User: My target is a bacterial DUF4258 domain-containing protein, or possibly one domain of it, and my binder is a nanobody.

Target sequence: MNESCLSIKYTNHAIEFMAKRGITEEEVEFSILKGETIESYPEDKPFPSKLILTFVNGRPIHIVLARDEKSKKCFVVTAYEPTLDKFELNYKTRKRRL

Starting nanobody: EVQLAESGGGLVEPGGSLRLSCAASGRTSSIFYMGWGRQAPGKQRELVATIDRFGVTYYVDSVKGRFTISRDNAKNTVYLQMNSLKPEDTAVYYCNAASLWDLIEGPGSWGQGTQVTVSS

Folding the sequences together gives this model.
Amino acid sequence: MNESCLSIKYTNHAIEFMAKRGITEEEVEFSILKGETIESYPEDKPFPSKLILTFVNGRPIHIVLARDEKSKKCFVVTAYEPTLDKFELNYKTRKRRL
Amino acid sequence: EVQLAESGGGLVEPGGSLRLSCAASGRTSSIFYMGWGRQAPGKQRELVATIDRFGVTYYVDSVKGRFTISRDNAKNTVYLQMNSLKPEDTAVYYCNAASLWDLIEGPGSWGQGTQVTVSS
């Protein structure tokens, strides 16, 4: 289980790109609850962030989520459908570029 | 603070190509994404292309297949290769950079703009 969010706020960036990519708030909130954290960025400011993978109706979805550890407020920074141009077949391992 | 310097705009015939560059300076280590917006006369500014720190790109539908955004992290520079230009692409193109902080609190940084004109 990923760390809980007392509230979820979508940045304007996230809202715009979710609309353009056909990703709904329901899918994102499912991903926050049930998804797998595949990368963590504890050094991110103002709050640490992480990359979450889930599958919704067979679609792989990546969410970048920032969390204020004190207030437990979460911020959806962006959401996208990963491609095999950048990721291995598991959608969580990045392809190495030479 | 982040300062943005655009270059590469100009006048080009339909079907031609231009390459825009945007160099970021100042507190660049926190930049989450860089990108380009454009504004034609009488229209609202629209986002054209972005690239984030993961290499994930976005393109507005009208430029897909014609424009390519790329990033040189060592130089804190983003490029927009614009091919097969159409008169509809005529606009002032603005570079944009945003940190994670900017995405949460807003607003990010925008450049001064560079004019792209596509006409016979």

Where does the nanobody sit?

Model: It covers a target site made of a helical stretch carrying His13, Phe17 and Lys20, strands carrying Tyr41, Ser49, Val64 and Val77, and a loop running from Asp44 to Phe47. All structures here are computed, and every verdict on binding comes from a prediction, not a measurement. Residues are numbered sequentially along each chain, without an antibody numbering scheme.

User: Call the best design so far the template. What happens if the starting nanobody takes Phe32 to Leu, Tyr33 to Gln, Arg53 to Lys and Gly55 to Tyr?

Model: The modelled interaction gets weaker, so the starting design remains the template. In its CDR1, Phe32 rests on target Val77 and Thr78, and Tyr33 on target His13. In CDR2, Arg53 forms a salt bridge with target Asp44 and a hydrogen bond to Ser49, while Gly55 grazes target Lys86. The variant cannot be placed reliably, and no one substitution can be blamed.

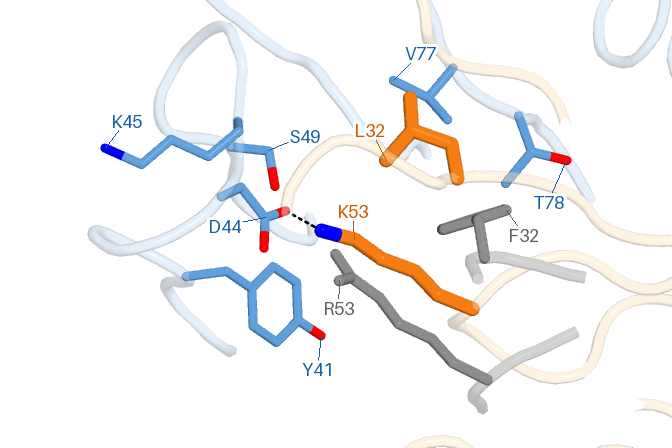
Phe32 to Leu and Arg53 to Lys, with old side chains gray, new ones orange, and target Tyr41, Asp44, Lys45, Ser49, Val77 and Thr78 blue. Here and below, any dashes link polar atoms that lie close in one sampled model; the text follows the consensus of the predictions, so the two can differ.

User: What about Phe54 to Asn in CDR2?

Model: That is predicted to be beneficial, and the variant becomes the template. The phenyl ring lies against target Tyr41, Val64 and Arg94, whereas Asn hydrogen-bonds to Arg94. Binder Arg53 also gains packing against target Tyr41, and binder Leu100 against target Lys45. A small polar group may suit the charged arginine while leaving its neighbours room to settle.

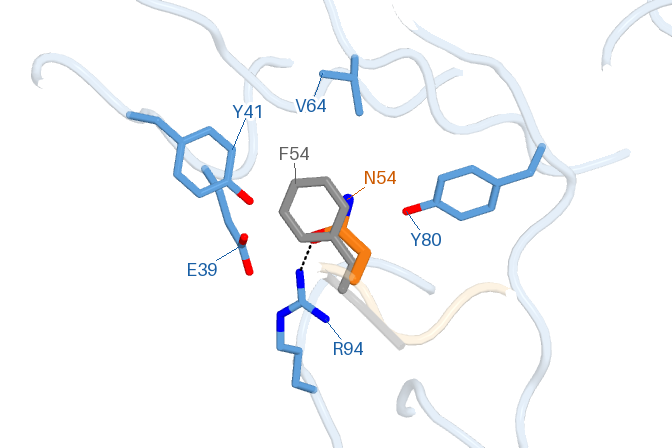
Phe54 to Asn among target Glu39, Tyr41, Val64, Tyr80 and Arg94.

User: How do Phe32 to Val, Arg53 to Phe, Leu100 to Phe and Leu103 to Tyr fare together?

Model: They are predicted to be strongly deleterious and are dropped. In the template, CDR3 Leu100 sits between the target's Asp44 loop and Val77, and Leu103 meets target His13. The variant has no dependable pose. Phe53 cannot form a salt bridge, Val32 offers the target strands less surface, and the new CDR3 rings may crowd the interface, but these effects cannot be separated.

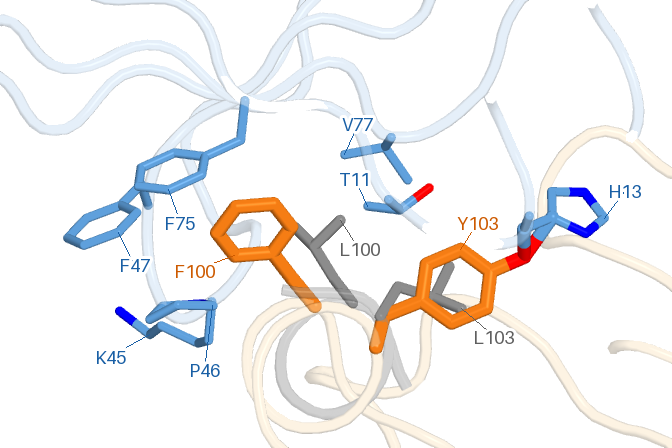
Leu100 to Phe and Leu103 to Tyr near target Thr11, His13, Pro46, Phe47, Phe75 and Val77.

User: And Asp52 to Pro in CDR2?

Model: The modelled interaction gets much weaker, so Asp52 stays. It only brushes target Thr78, yet with Pro the nanobody has no convincing placement. That light contact does not explain the result. Proline restricts the backbone and may distort the loop just ahead of binder Arg53.

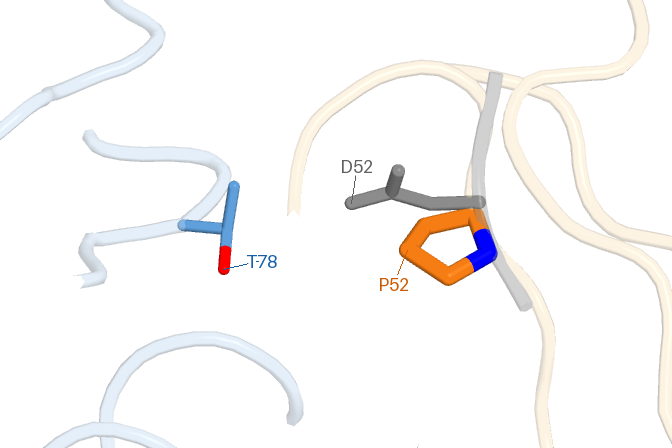
Asp52 to Pro beside target Thr78.

User: What does Tyr33 to Arg do?

Model: It weakens the modelled interaction and is not kept. Packing against target His13 gives way to a hydrogen bond with it. Binder Phe32, Leu47 and Leu100 also lose their packing against target Thr78, Phe17 and Lys45, respectively. The new bond apparently does not make up for a ring lying against the histidine.

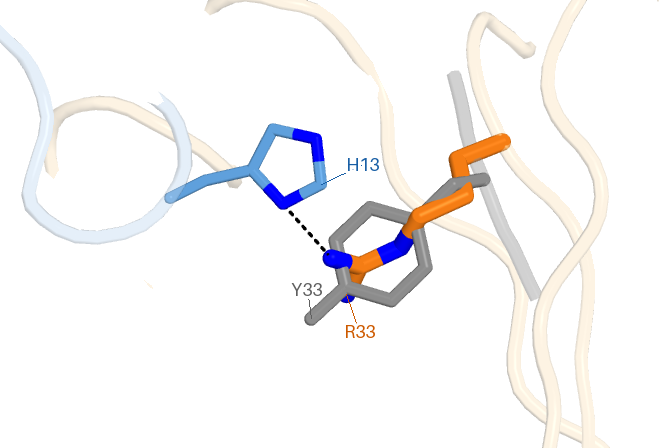
Tyr33 to Arg beside target His13.

User: How about Tyr58 to His in CDR2?

Model: This substitution is predicted to be deleterious, and the template is unchanged. Both rings lie against target Phe17 and Lys20. The backbone of binder Thr57 gains a hydrogen bond to target Arg21, while binder Leu100 loses its packing against target Pro46. These mixed changes give no clear reason for the decline.

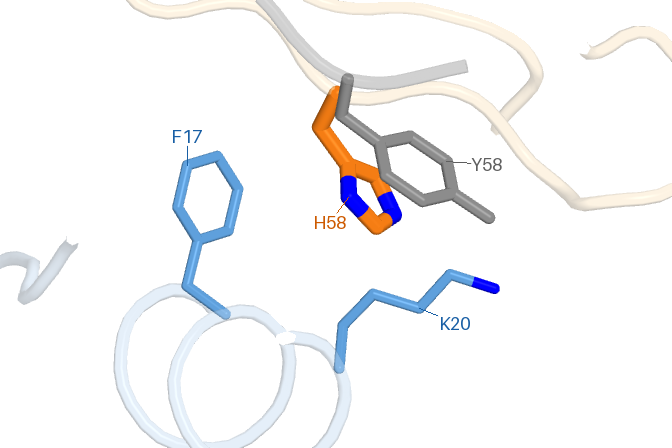
Tyr58 to His with target Phe17 and Lys20.

User: What comes of Trp101 to Arg in CDR3?

Model: The modelled interaction gets much stronger, and Arg101 joins Asn54 in the template. Arg rests against target Pro46 as Trp does, and binder Leu100 loses its packing against target Lys45, so the contacts do not explain the gain. One possibility is that a flexible chain with a charged tip covers the proline while suiting the surrounding water better than a bulky indole.

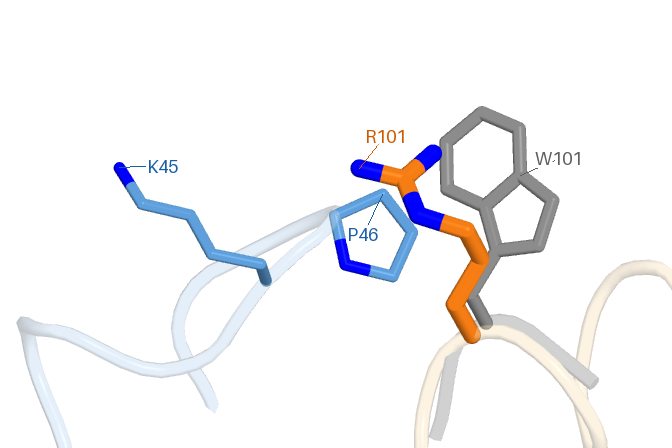
Trp101 to Arg next to target Lys45 and Pro46.

User: And Arg53 to Pro?

Model: The prediction is strongly deleterious, so Arg53 is retained. Arginine lies along target Tyr41, pairs with Asp44 and hydrogen-bonds to Ser49, while the variant finds no reliable arrangement. Proline lacks the reach, charge and hydrogen-bond donors for that role, which probably accounts for much of the loss.

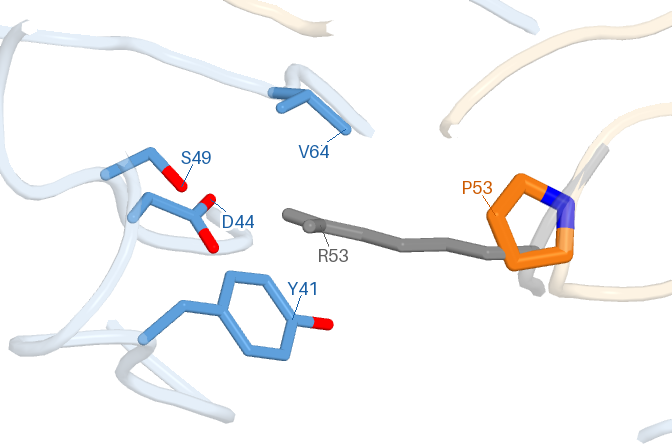
Arg53 to Pro among target Tyr41, Asp44, Ser49 and Val64.

User: What about Ser30 to Glu in CDR1?

Model: It is predicted to be neutral, and the template keeps Ser30. Neither side chain makes a consistent contact with the target, so the added charge seems to have little to act on.

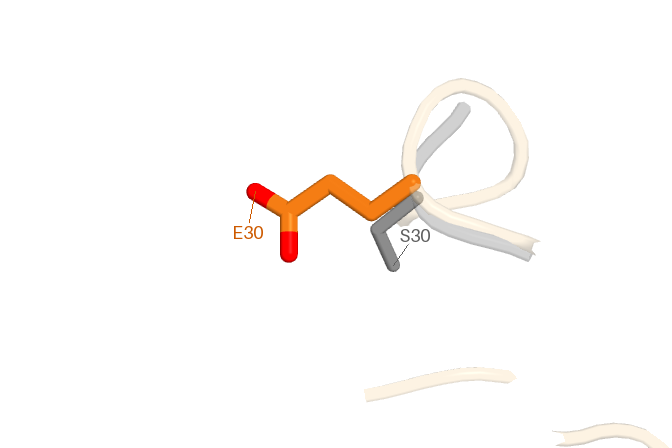
Ser30 to Glu, with no target residue close enough to draw.

User: How does Arg53 to Tyr fare?

Model: The modelled interaction gets far weaker, and the variant is set aside. No trustworthy pose replaces the arginine's contacts with target Tyr41, Asp44 and Ser49. Tyrosine can pack and donate a hydrogen bond but is uncharged. Taken with the proline result, this suggests that a positive group reaching Asp44 matters.

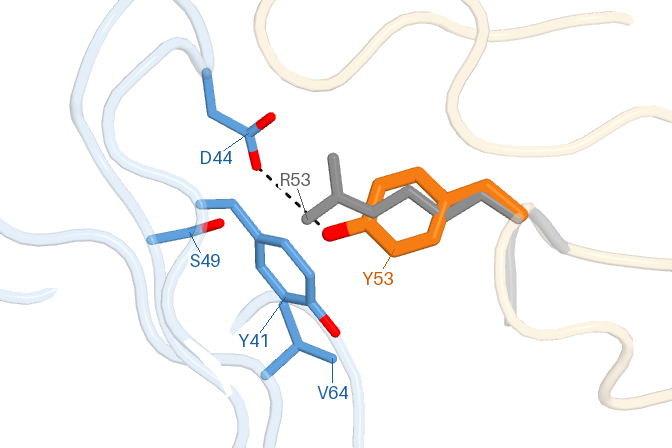
Arg53 to Tyr with target Tyr41, Asp44, Ser49 and Val64.

User: What happens with Phe32 to His?

Model: It is predicted to be deleterious, so Phe32 stays. In the template, Phe presses against target Val64, Val77 and Thr78, whereas His only skims the two valines. Binder Leu100 picks up target Ala66, but that does not compensate. This largely nonpolar strand surface probably favors the larger, more hydrophobic ring.

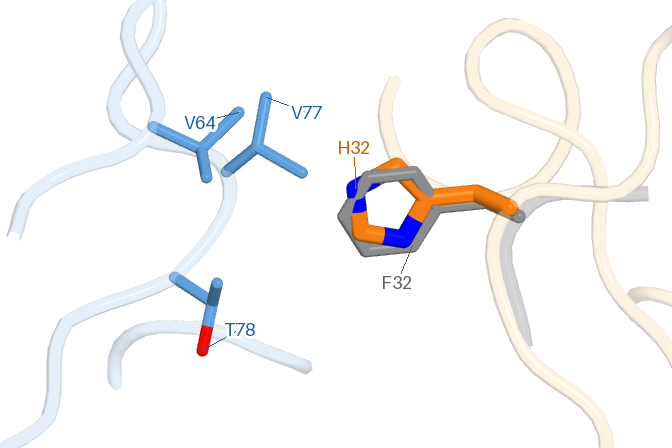
Phe32 to His by target Val64, Val77 and Thr78.

User: And Leu100 to Lys?

Model: This greatly weakens the modelled interaction and is not carried forward. Leu fits against target Asp44 and Val77, while the Lys variant cannot be positioned with confidence. A nearby aspartate might seem to invite lysine, but burying a charge beside the valine and near binder Arg53 may cost more than any pairing returns.

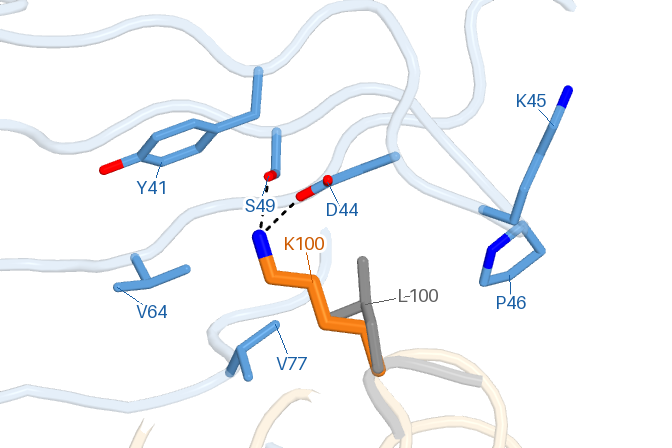
Leu100 to Lys near target Tyr41, Asp44, Lys45, Pro46 and Val77.

User: What does Thr50 to Phe in CDR2 do?

Model: The modelled interaction gets weaker, and Thr50 remains. Thr hardly reaches target Phe17, while the new ring packs against both His13 and Phe17. The added contact does not explain the decline, though the bulk may strain its surroundings. Touching more of the target need not improve a design.

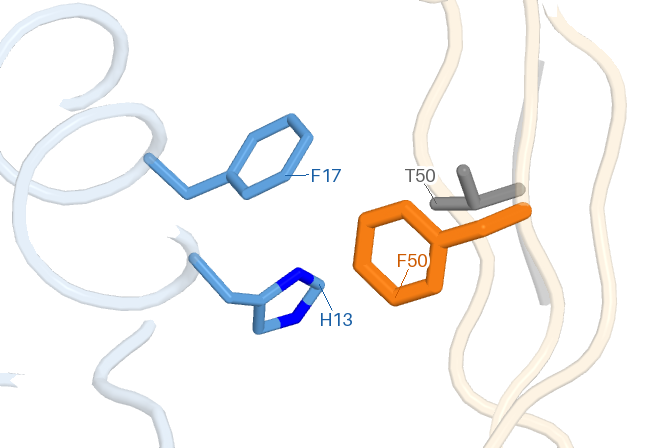
Thr50 to Phe alongside target His13 and Phe17.

User: How about Tyr33 to Gln alone?

Model: The prediction is deleterious, leaving the template as it is. Like Arg, Gln trades packing against target His13 for a hydrogen bond. The variant also loses a template hydrogen bond from binder Asn54 to target Tyr41, and packing between binder Ile104 and target Phe47. Both replacements suggest that His13 is better served by an aromatic face.

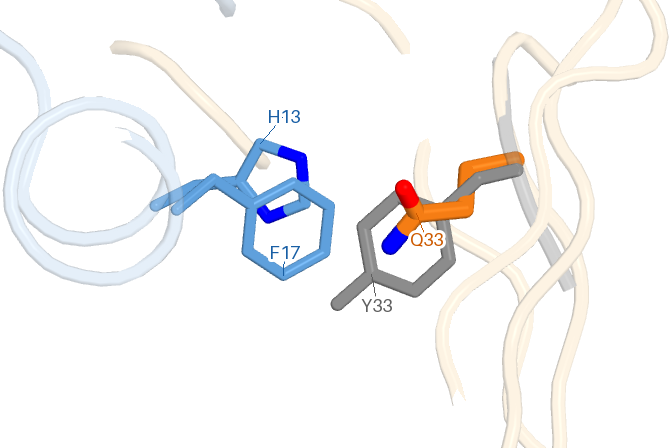
Tyr33 to Gln near target His13 and Phe17.

User: And Leu103 to Arg?

Model: The modelled interaction becomes much weaker, so Leu103 is kept. Leu leans on target His13, and with Arg no credible placement emerges. A long, charged side chain may fit poorly where a compact hydrophobic one covers the histidine.

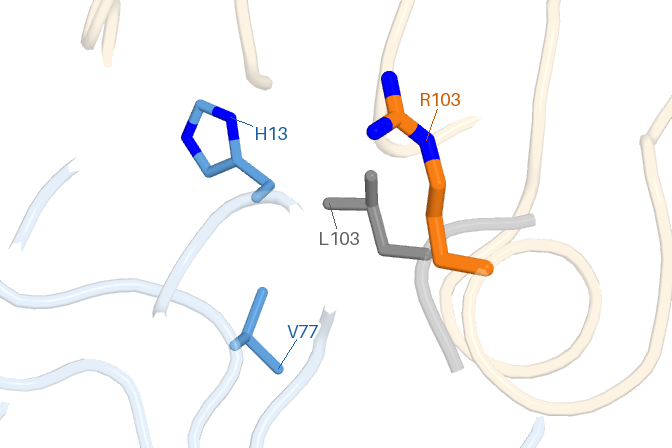
Leu103 to Arg with target His13 and Val77.

User: What about Ser30 to Glu, Tyr58 to Asp, Leu100 to Ile and Gly108 to Ser together?

Model: The combination is predicted to be beneficial, and all four enter the template. Asp58 preserves the tyrosine's packing against target Phe17 and Lys20 and adds salt bridges to Lys20 and Arg21. Glu30 now reaches target Lys45, Ile100 keeps the leucine's contacts with target Asp44 and Val77, and CDR3 position 108 has no lasting contact in either form.

The backbones of binder Thr57 and Tyr59 gain hydrogen bonds to target Arg21 and Lys20, respectively, and binder Leu103 adds target Thr11. Binder Leu47 loses target Phe17, and binder Asn54 loses its bond to target Tyr41. Matching the helix's positive charge is a plausible explanation, but Asp58 is not tested alone and cannot take the credit.

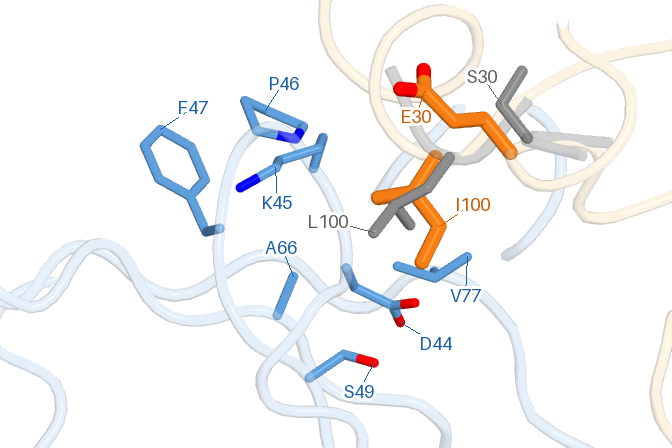
Leu100 to Ile and Ser30 to Glu near target Asp44, Lys45, Pro46, Ala66 and Val77.

User: What about Thr50 to Ile, Arg53 to Pro, Arg101 to Ser and Leu103 to Gln together?

Model: They are predicted to be strongly deleterious, and none is adopted. In the template, Arg101 covers target Pro46 and shares a backbone hydrogen bond with Lys45, Leu103 meets target Thr11 and His13, and Thr50 grazes target Phe17. The variant's pose is too uncertain to compare. Arg53 to Pro removes the salt bridge to target Asp44 and is very damaging alone, so it could suffice, leaving the others' effects unknown.

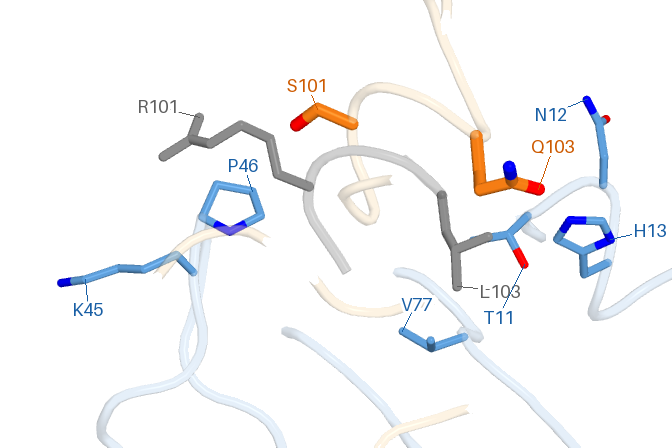
Leu103 to Gln and Arg101 to Ser near target Thr11, His13, Lys45 and Pro46.

User: How does Ser99 to Thr in CDR3 fare?

Model: The modelled interaction is essentially unchanged, and Ser99 stays. Neither residue holds a contact with the target, so the extra methyl group appears to matter little.

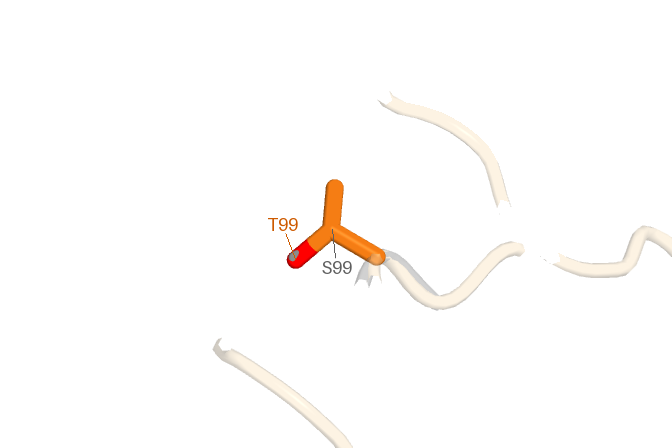
Ser99 to Thr, with no target residue near enough to show.

User: Which design is best overall?

Model: It is the template carrying Ser30 to Glu, Phe54 to Asn, Tyr58 to Asp, Leu100 to Ile, Trp101 to Arg and Gly108 to Ser. Its modelled interaction is much stronger than the starting design's, and its interface is predicted with confidence.

Final nanobody: EVQLAESGGGLVEPGGSLRLSCAASGRTSEIFYMGWGRQAPGKQRELVATIDRNGVTDYVDSVKGRFTISRDNAKNTVYLQMNSLKPEDTAVYYCNAASIRDLIEGPSSWGQGTQVTVSS

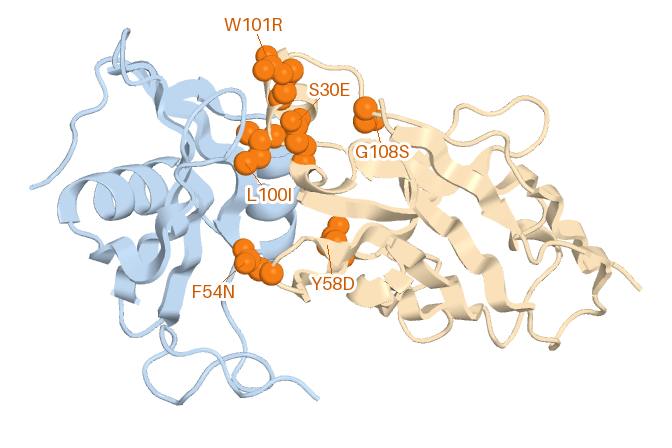
The whole final complex, with the target pale blue, the binder pale orange and side chains that differ from the start as orange spheres.

User: What does this target want from a binder?

Model: The predictions favor Arg53 reaching target Asp44, Ser49 and Tyr41, with hydrophobic packing around it: Phe32 on the target's strand valines, Leu or Ile at 100 against target Val77, and Ile104, which is never varied, against target Pro46, Phe47 and Phe75. At target His13, they favor an aromatic Tyr33 and an aliphatic Leu103.

Elsewhere they favor polar residues: Asn54 hydrogen-bonding to target Tyr80 and Arg94, and Arg101 over target Pro46. Asp58 facing target Lys20 and Arg21 is supported only as part of a combination.

They disfavor replacing Arg53, putting proline at 52, adding positive charge at 100 or 103, placing a bulky ring at 50, using His at 32 or 58, and trading the packing of Tyr33 for a hydrogen bond.